# Nanobody mutations against a Burkholderia fimbrial-type adhesion domain-containing protein

Target sequence: MGTVSAGDFEGVDTKTTPKDFKIMLKNCPGGMNSIKYQLDPTTPIKDKSNSVITLQAGGATGVGLQLMDNSGSAVPLQEAIPVSDYHGSGGNFTIPLKAAYYQTDSKITGGAANAAVDFTMTYE

Starting nanobody, numbered sequentially along the chain: QVQLQESGGGLVQPGGSLRLSCAASGSISDDYILGWYRQPPGKQREWVATIISFGFTAYADSVKGRFAISRDNAKNTVYLQMNDLKPEDTAVYYCNAMNDDDDSWGQGTQVTVSS

Backbone model:
């Protein structure tokens, strides 16, 4: 379970050190023109252009969660994104992502820092 | 490598609920990515849900709004709360724990949703 405190942040629009994570796609079909994924937050989007979502209610305030691709750029939310390694052959694929807590307001109240997304696959 | 043991599967009617548990044989450090996968009859294993150390969770589209993954660090246990179960949720459910050095799987627990 994640928690944050006000001392973890250096001001509005700053973020904690990103943590890597991955979503593993196993046994994907061959022969498709593309495989795409989409991230749909279960909490409100705070800043769509920076892919910052709000934390679950009852926890920390003034902080959101930023979702990033492996390069550290904001990963689009609510949009289908091609799996770049897919070229028509089936098999296993990994979507490398990063997440960081992101200061959204000048005042932070510490607490639990949970956020969630729904992950959708599309095969075309 | 940690050893994982799933429990809590069973037979349930459509619309019912089950809670799966996955107990680990040792401490799961904060660098583990924990998840649930399932293998429906005659199909390949598919991802269901993931939880990481700072409370971020992600879910497959087929289970969104119905399933919730959680962890209890004190008990070295990850859970999958499954609500509004449907026949297509019938599968063997597997717990997975992985980091840079480890990719551990449980034995699986059967979930059957049938009237």
């Amino acid at each position: 379970m994640g928690t944050v405190s006000a001392g973890d942040f250096e001001g509005v629009d700053t973020k904690t050190t990103p943590k890597d994570f991955k979503i593993m796609l196993k046994n994907c079909p061959g022969g498709m023109n593309s495989i795409k994924y989409q991230l749909d937050p279960t909490t409100p989007i705070k800043d769509k252009s920076n892919s910052v979502i709000t934390l679950q209610a009852g926890g920390a305030t003034g902080v959101g969660l930023q979702l990033m691709d492996n390069s550290g750029s904001a990963v689009p939310l609510q949009e289908a994104i091609p799996v770049s390694d897919y070229h028509g052959s089936g098999g296993n694929f990994t979507i490398p992502l990063k997440a960081a807590y992101y200061q959204t307001d000048s005042k932070i109240t510490g607490g639990a820092a949970n956020a969630a997304v729904d992950f959708t696959m599309t095969y075309e | 490598q940690v050893q994982l043991q799933e429990s809590g599967g069973g037979l349930v009617q459509p619309g019912g609920s089950l809670r799966l548990s996955c107990a680990a044989s040792g401490s799961i450090s904060d660098d583990y990515i924990l998840g649930w996968y399932r293998q429906p009859p005659g199909k390949q294993r598919e991802w269901v849900a993931t939880i990481i150390s700072f409370g971020f969770t992600a879910y497959a589209d087929s289970v969104k709004g119905r399933f919730a993954i959680s962890r209890d660090n004190a008990k070295n246990t990850v859970y999958l709360q499954m609500n509004d179960l449907k026949p297509e949720d019938t599968a063997v459910y597997y717990c997975n724990a992985m980091n840079d050095d480890d990719d551990s799987w449980g034995q699986g627990t059967q979930v059957t949703v049938s009237s």

All structures and binding effects described here were computed, not measured.

## CDR2 and CDR3

Trial 1 combined G55D in CDR2 with M98I in CDR3, and predicted affinity was essentially unchanged. Neither the starting nanobody nor this variant could be placed reliably on the target, so the trial said little about either position. The starting sequence remained the current lead.

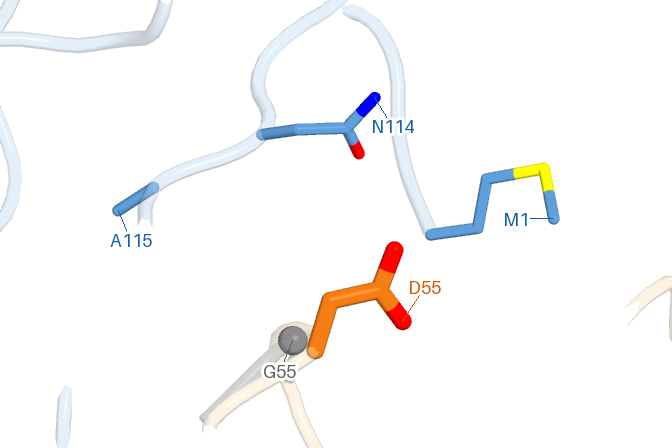
G55D near target Met1, Asn114 and Ala115, with the old binder superimposed on the new pose (old side chain gray, new one orange, target residues blue). Throughout, dashed lines are the polar contacts of just the one model drawn; the text follows the consensus of the predictions, so the two can differ.

Trial 2 introduced T57M in CDR2, and computed binding went up sharply. A well-defined complex appeared, in which binder Met57 formed backbone hydrogen bonds with target Ala115 and Val117 and rested against Ala116. This pattern suggested that CDR2 paired with the edge of a target β-strand. Threonine has the same backbone groups, so the gain presumably came from how the longer, nonpolar side chain supported that pairing. The variant became the current lead.

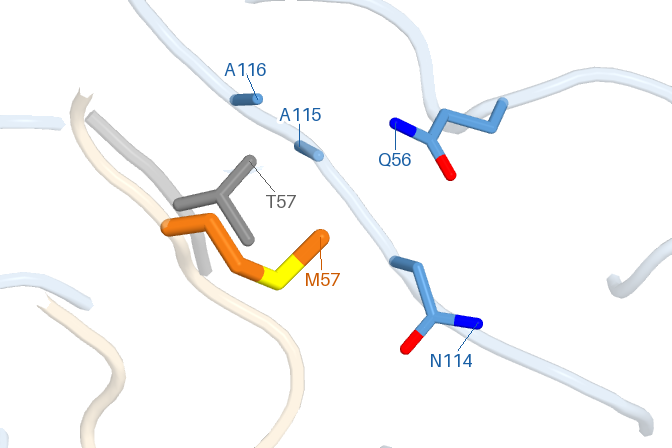
T57M beside target Gln56, Asn114, Ala115 and Ala116.

Trial 3 made two CDR2 mutations, I52Y and F56L, and predicted affinity increased. Binder Tyr52 kept the contact that isoleucine had made with target Phe21 and added a hydrogen bond to the backbone of target Lys22. Binder Phe56 had touched target Phe21, Leu65, Leu67, Ala116 and Val117, whereas the smaller leucine reached only the first two.

Elsewhere, binder Phe54 gained contact with target Phe21, and binder Asp100 formed a salt bridge with target Lys22. Binder Ile33, Gln44 and Trp47 lost their packing against target Phe21, Asn27 and Ile23, respectively. The benefit could not be assigned to either mutation alone, and both were carried forward.

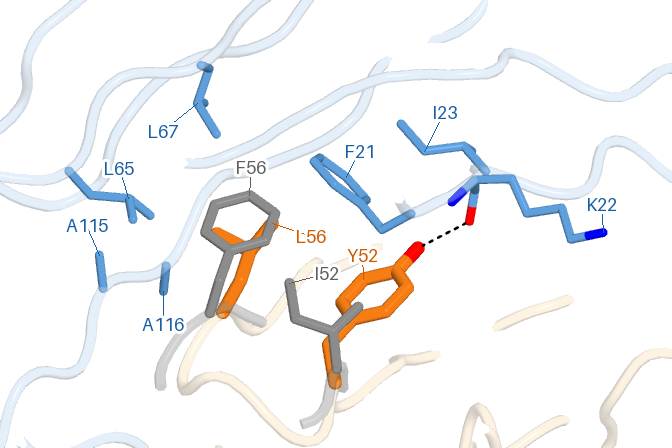
I52Y and F56L among target Phe21, Lys22, Ile23, Leu65 and Leu67.

## The CDR2 loop and strand

Trial 4 tested Y52K, and predicted affinity was much lower. Binder Tyr52 had lain against target Phe21 while hydrogen bonding to the target backbone; with lysine, no reliable binding mode was found. A flexible, charged chain was probably a poor substitute for a ring on this aromatic surface, particularly near the like-charged target Lys22. The current lead was retained.

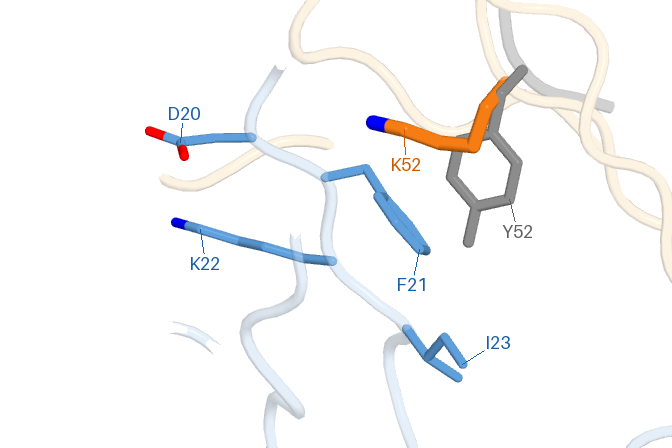
Y52K beside target Asp20, Phe21, Lys22 and Ile23.

In trial 5, M57V caused a large decrease in predicted affinity and was not adopted. Valine preserved the backbone bonds to target Ala115 and Val117 and the packing on Ala116, so its own contacts did not explain the drop. Nearby, binder Tyr59 lost contact with target Ala116 and binder Leu56 exchanged target Leu65 for Ala115, while binder Tyr52 gained packing on target Lys22. Valine, like the original threonine, is short and β-branched, a shape that may have suited this site poorly.

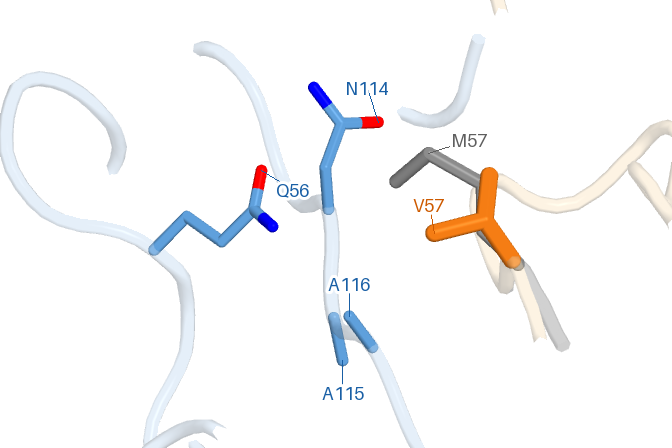
M57V beside target Gln56, Asn114, Ala115 and Ala116.

Trial 6 paired Y52L with G55V, and computed binding went down steeply. Binder Leu52 still touched target Phe21 but had no hydroxyl group, and the hydrogen bond to target Lys22 disappeared. Binder Val55 kept the glycine's backbone bond to target Ala115 and added contacts with target Leu65 and Tyr101. Binder Leu56 gained target Val117, but binder Phe54 lost target Phe21 and Ala99, and binder Tyr59 lost target Ala116. Either mutation could have unsettled the loop, and neither was kept.

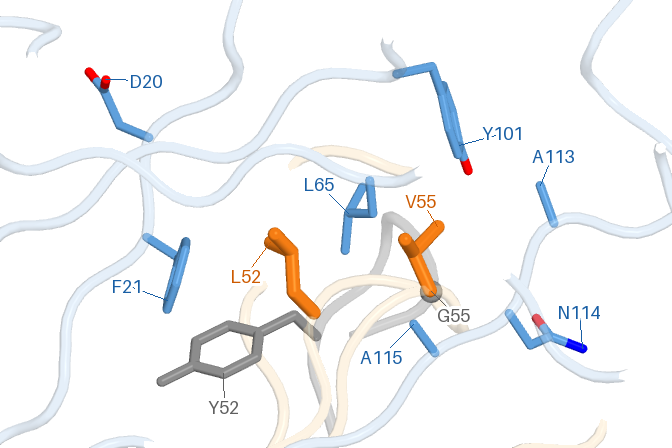
Y52L and G55V among target Phe21, Leu65, Tyr101 and Ala115.

With M57L in trial 7, predicted affinity decreased, though less than with valine. Leucine reproduced the methionine's contacts with target Ala115, Ala116 and Val117. Binder Leu56 gained target Val117, and binder Tyr59 again lost target Ala116. Methionine stayed in the current lead. Its advantage over threonine, valine and leucine suggested a preference for a long, unbranched side chain.

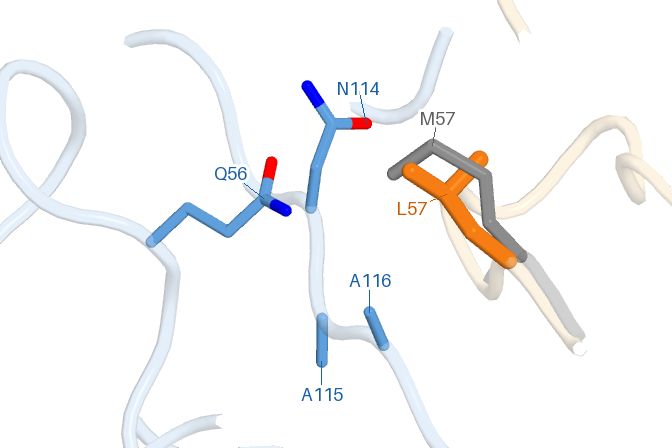
M57L beside target Gln56, Asn114, Ala115 and Ala116.

Trial 8 combined F54Y and G55T, which gave far lower predicted affinity. In the current lead, binder Phe54 nestled against target Lys19, Phe21 and Ala99, and binder Gly55 bonded to the backbone of target Ala115. The variant had no dependable modelled position on the target and was discarded. Burial of the new tyrosine hydroxyl or loss of glycine's backbone freedom could have been responsible, but the two were not separated.

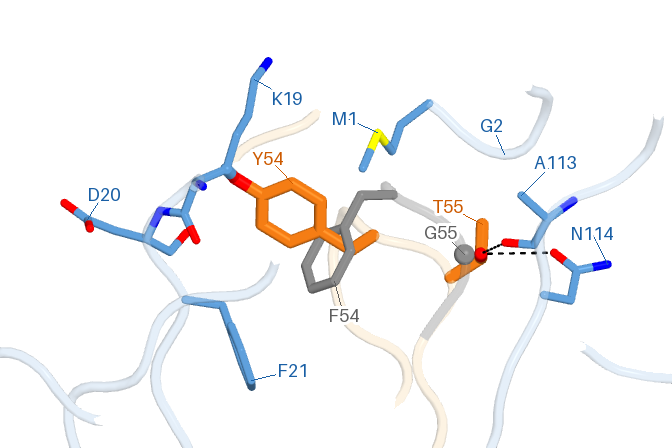
F54Y and G55T near target Met1, Lys19, Phe21 and Asn114.

In trial 9, computed binding went down with Y59R, at the far end of the CDR2 strand. Arginine maintained the backbone bonds to target Val117 and Phe119 but traded the tyrosine's packing on target Ala116 for packing and a salt bridge with target Asp118. Binder Leu56 also picked up target Ala115. Water competes strongly with surface ion pairs, so the salt bridge may have been worth less than the ring contact it replaced. Tyrosine was retained.

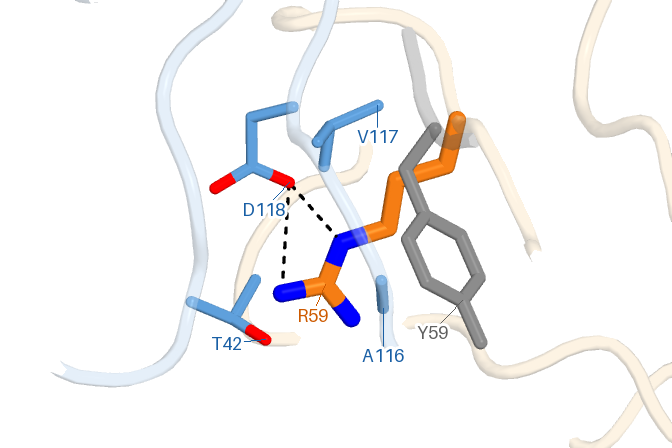
Y59R beside target Thr42, Ala116, Val117 and Asp118.

Trial 10 introduced A58W, and predicted affinity was lower. Binder Ala58 had only grazed target Val117, whereas tryptophan reached target Phe21, Ile23, Leu39 and Val117. Binder Leu56 gained target Ala115, but binder Asp61 lost both its backbone bond to target Phe119 and its packing on target Thr120. The indole may have been too bulky for this hydrophobic space, lifting the end of the strand. The current lead did not change.

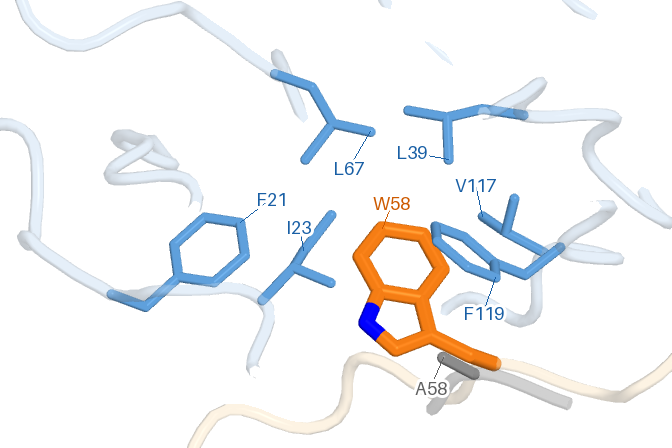
A58W among target Phe21, Ile23, Leu39, Val117 and Phe119.

Trial 11 tested A58L at the same position, and predicted affinity was higher. Leucine replaced the alanine's marginal contact with packing against target Ile23 and Val117. The backbone bond from binder Asp61 to target Phe119 was lost here too, so that loss alone could not account for the tryptophan result. A medium-sized aliphatic group apparently filled the space without crowding it. This variant became the current lead.

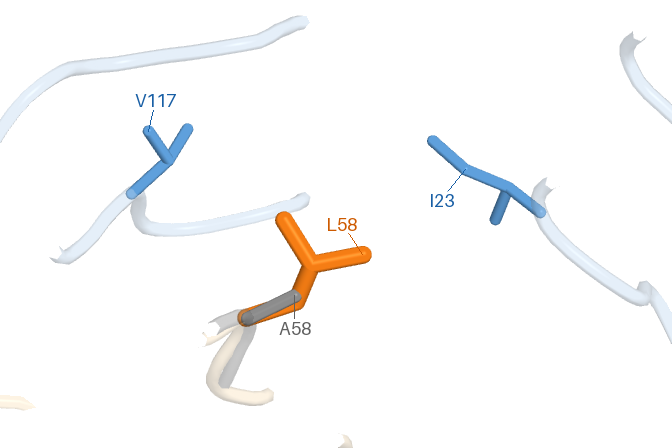
A58L beside target Ile23 and Val117.

## Contacts across the three CDRs

Trial 12 revisited M98I in CDR3, this time alone, and computed binding held about level. Binder Met98 had packed against target Met24 and Lys26, while isoleucine merely brushed Met24. Binder Leu56 also lost target Leu65. These contacts therefore seemed to contribute little, and the current lead stood.

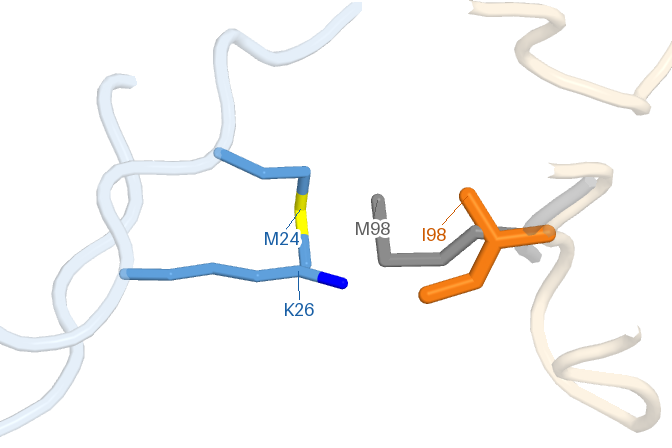
M98I beside target Met24 and Lys26.

In trial 13, G55L in CDR2 decreased predicted affinity and was not carried forward. Leucine kept the backbone bond to target Ala115 and added contacts with target Gly2 and Asn114. Binder Leu56 shifted from target Leu65 to Ala115, and binder Gln44 lost a hydrogen bond to target Asn27. Glycine may have allowed a loop conformation that larger residues strained. This was consistent with the valine and threonine variants, while the aspartate variant had offered no reliable complex to compare.

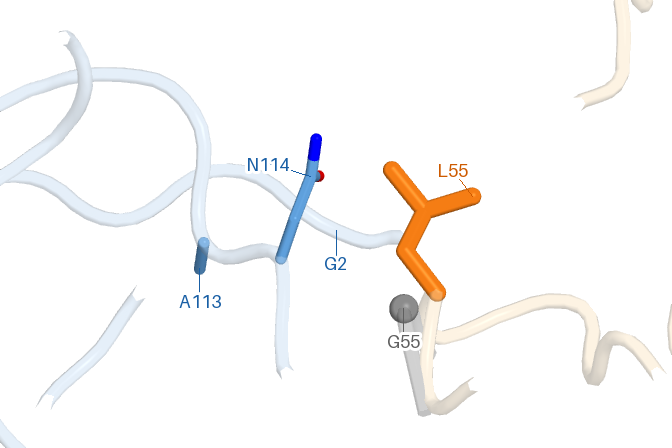
G55L beside target Gly2, Ala113 and Asn114.

Computed binding went down sharply with L56K in trial 14. Binder Leu56, in CDR2, had occupied a hydrophobic patch formed by target Phe21, Leu65 and Val117, and the lysine variant yielded no credible complex. The likely cause was the cost of burying a charge among nonpolar side chains. Leucine was kept.

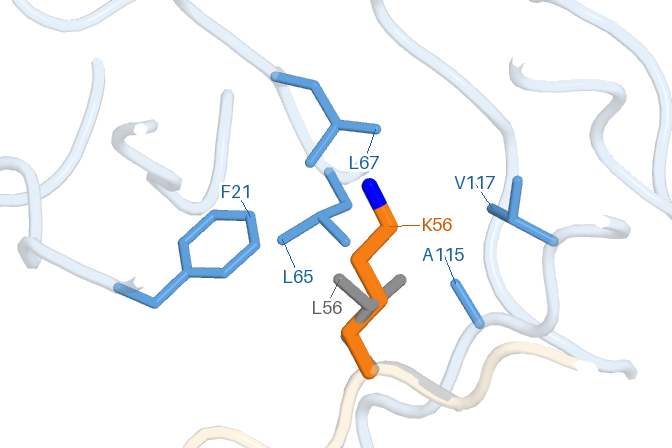
L56K near target Phe21, Leu65, Leu67 and Val117, with the variant superimposed on the earlier design's pose.

Trial 15 combined Y52E and Y59M in CDR2, and predicted affinity decreased greatly. Binder Glu52 still touched target Phe21 but lost the tyrosine's packing and hydrogen bond with target Lys22, and formed no salt bridge in exchange. Binder Met59 kept the backbone bonds to target Val117 and Phe119 but no longer covered target Ala116. Binder Asp61 regained its bond to target Phe119, which evidently did not compensate. The effects of the two mutations could not be separated, and both were dropped.

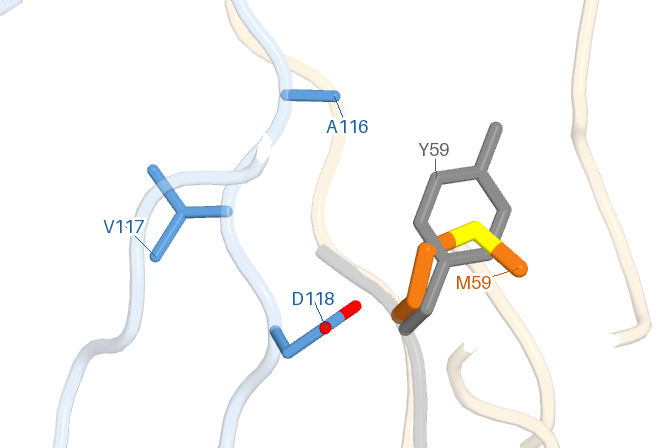
Y59M beside target Ala116, Val117 and Asp118.

Trial 16 made the CDR1 mutation I33V, leaving predicted affinity about the same. Binder Ile33 had leaned on target Lys22, whereas the shorter valine made no persistent target contact. That packing appeared dispensable, and the current lead was unchanged.

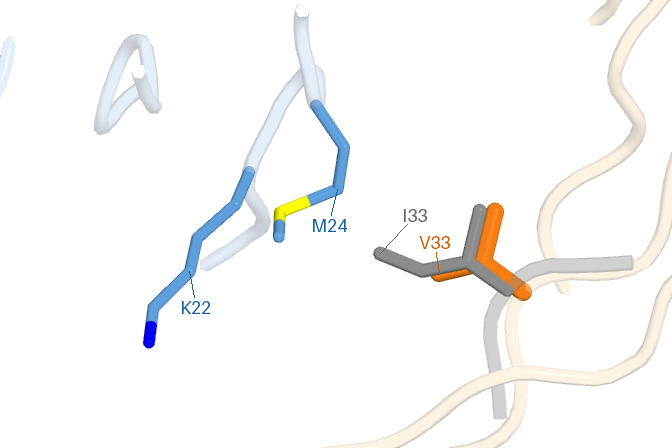
I33V beside target Lys22 and Met24.

## The overall interface

The best design was the trial 11 variant, carrying I52Y, F56L, T57M and A58L. It had a confidently modelled interface and far higher predicted affinity than the starting nanobody.

Final sequence: QVQLQESGGGLVQPGGSLRLSCAASGSISDDYILGWYRQPPGKQREWVATIYSFGLMLYADSVKGRFAISRDNAKNTVYLQMNDLKPEDTAVYYCNAMNDDDDSWGQGTQVTVSS

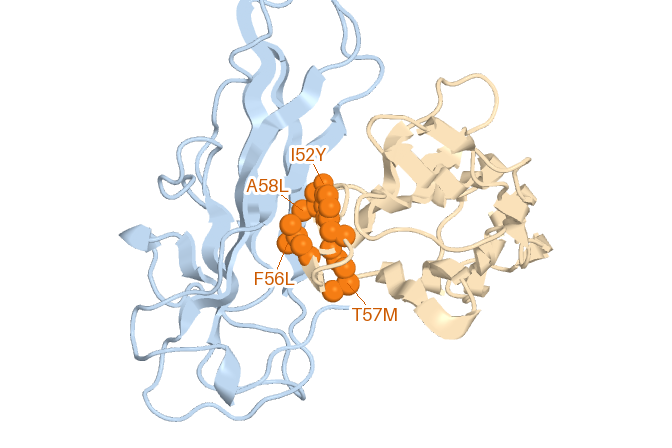
The final complex, with the target in pale blue, the binder in pale orange and side chains that differ from the start as orange spheres.

The predictions favored a binder whose CDR2 paired with the target strand from Ala115 to Phe119, through backbone hydrogen bonds at binder positions 55, 57 and 59. Along this stretch they favored glycine at 55, unbranched methionine at 57 and a tyrosine at 59 covering target Ala116. Leucines at binder positions 56 and 58 and phenylalanine at 54 met the hydrophobic surface around target Phe21, Ile23, Leu65 and Val117. Binder position 52 did best with tyrosine, which offered both a ring for target Phe21 and a hydrogen bond to the Lys22 backbone.

Outside CDR2, binder Asp100 and Asp103 formed salt bridges with target Lys22 and Lys26, although their importance went untested, and binder positions 33 and 98 tolerated conservative changes. The predictions argued against charged residues at binder positions 52, 56 and 59, branched side chains at 57, added bulk at 55 and a group as large as tryptophan at 58.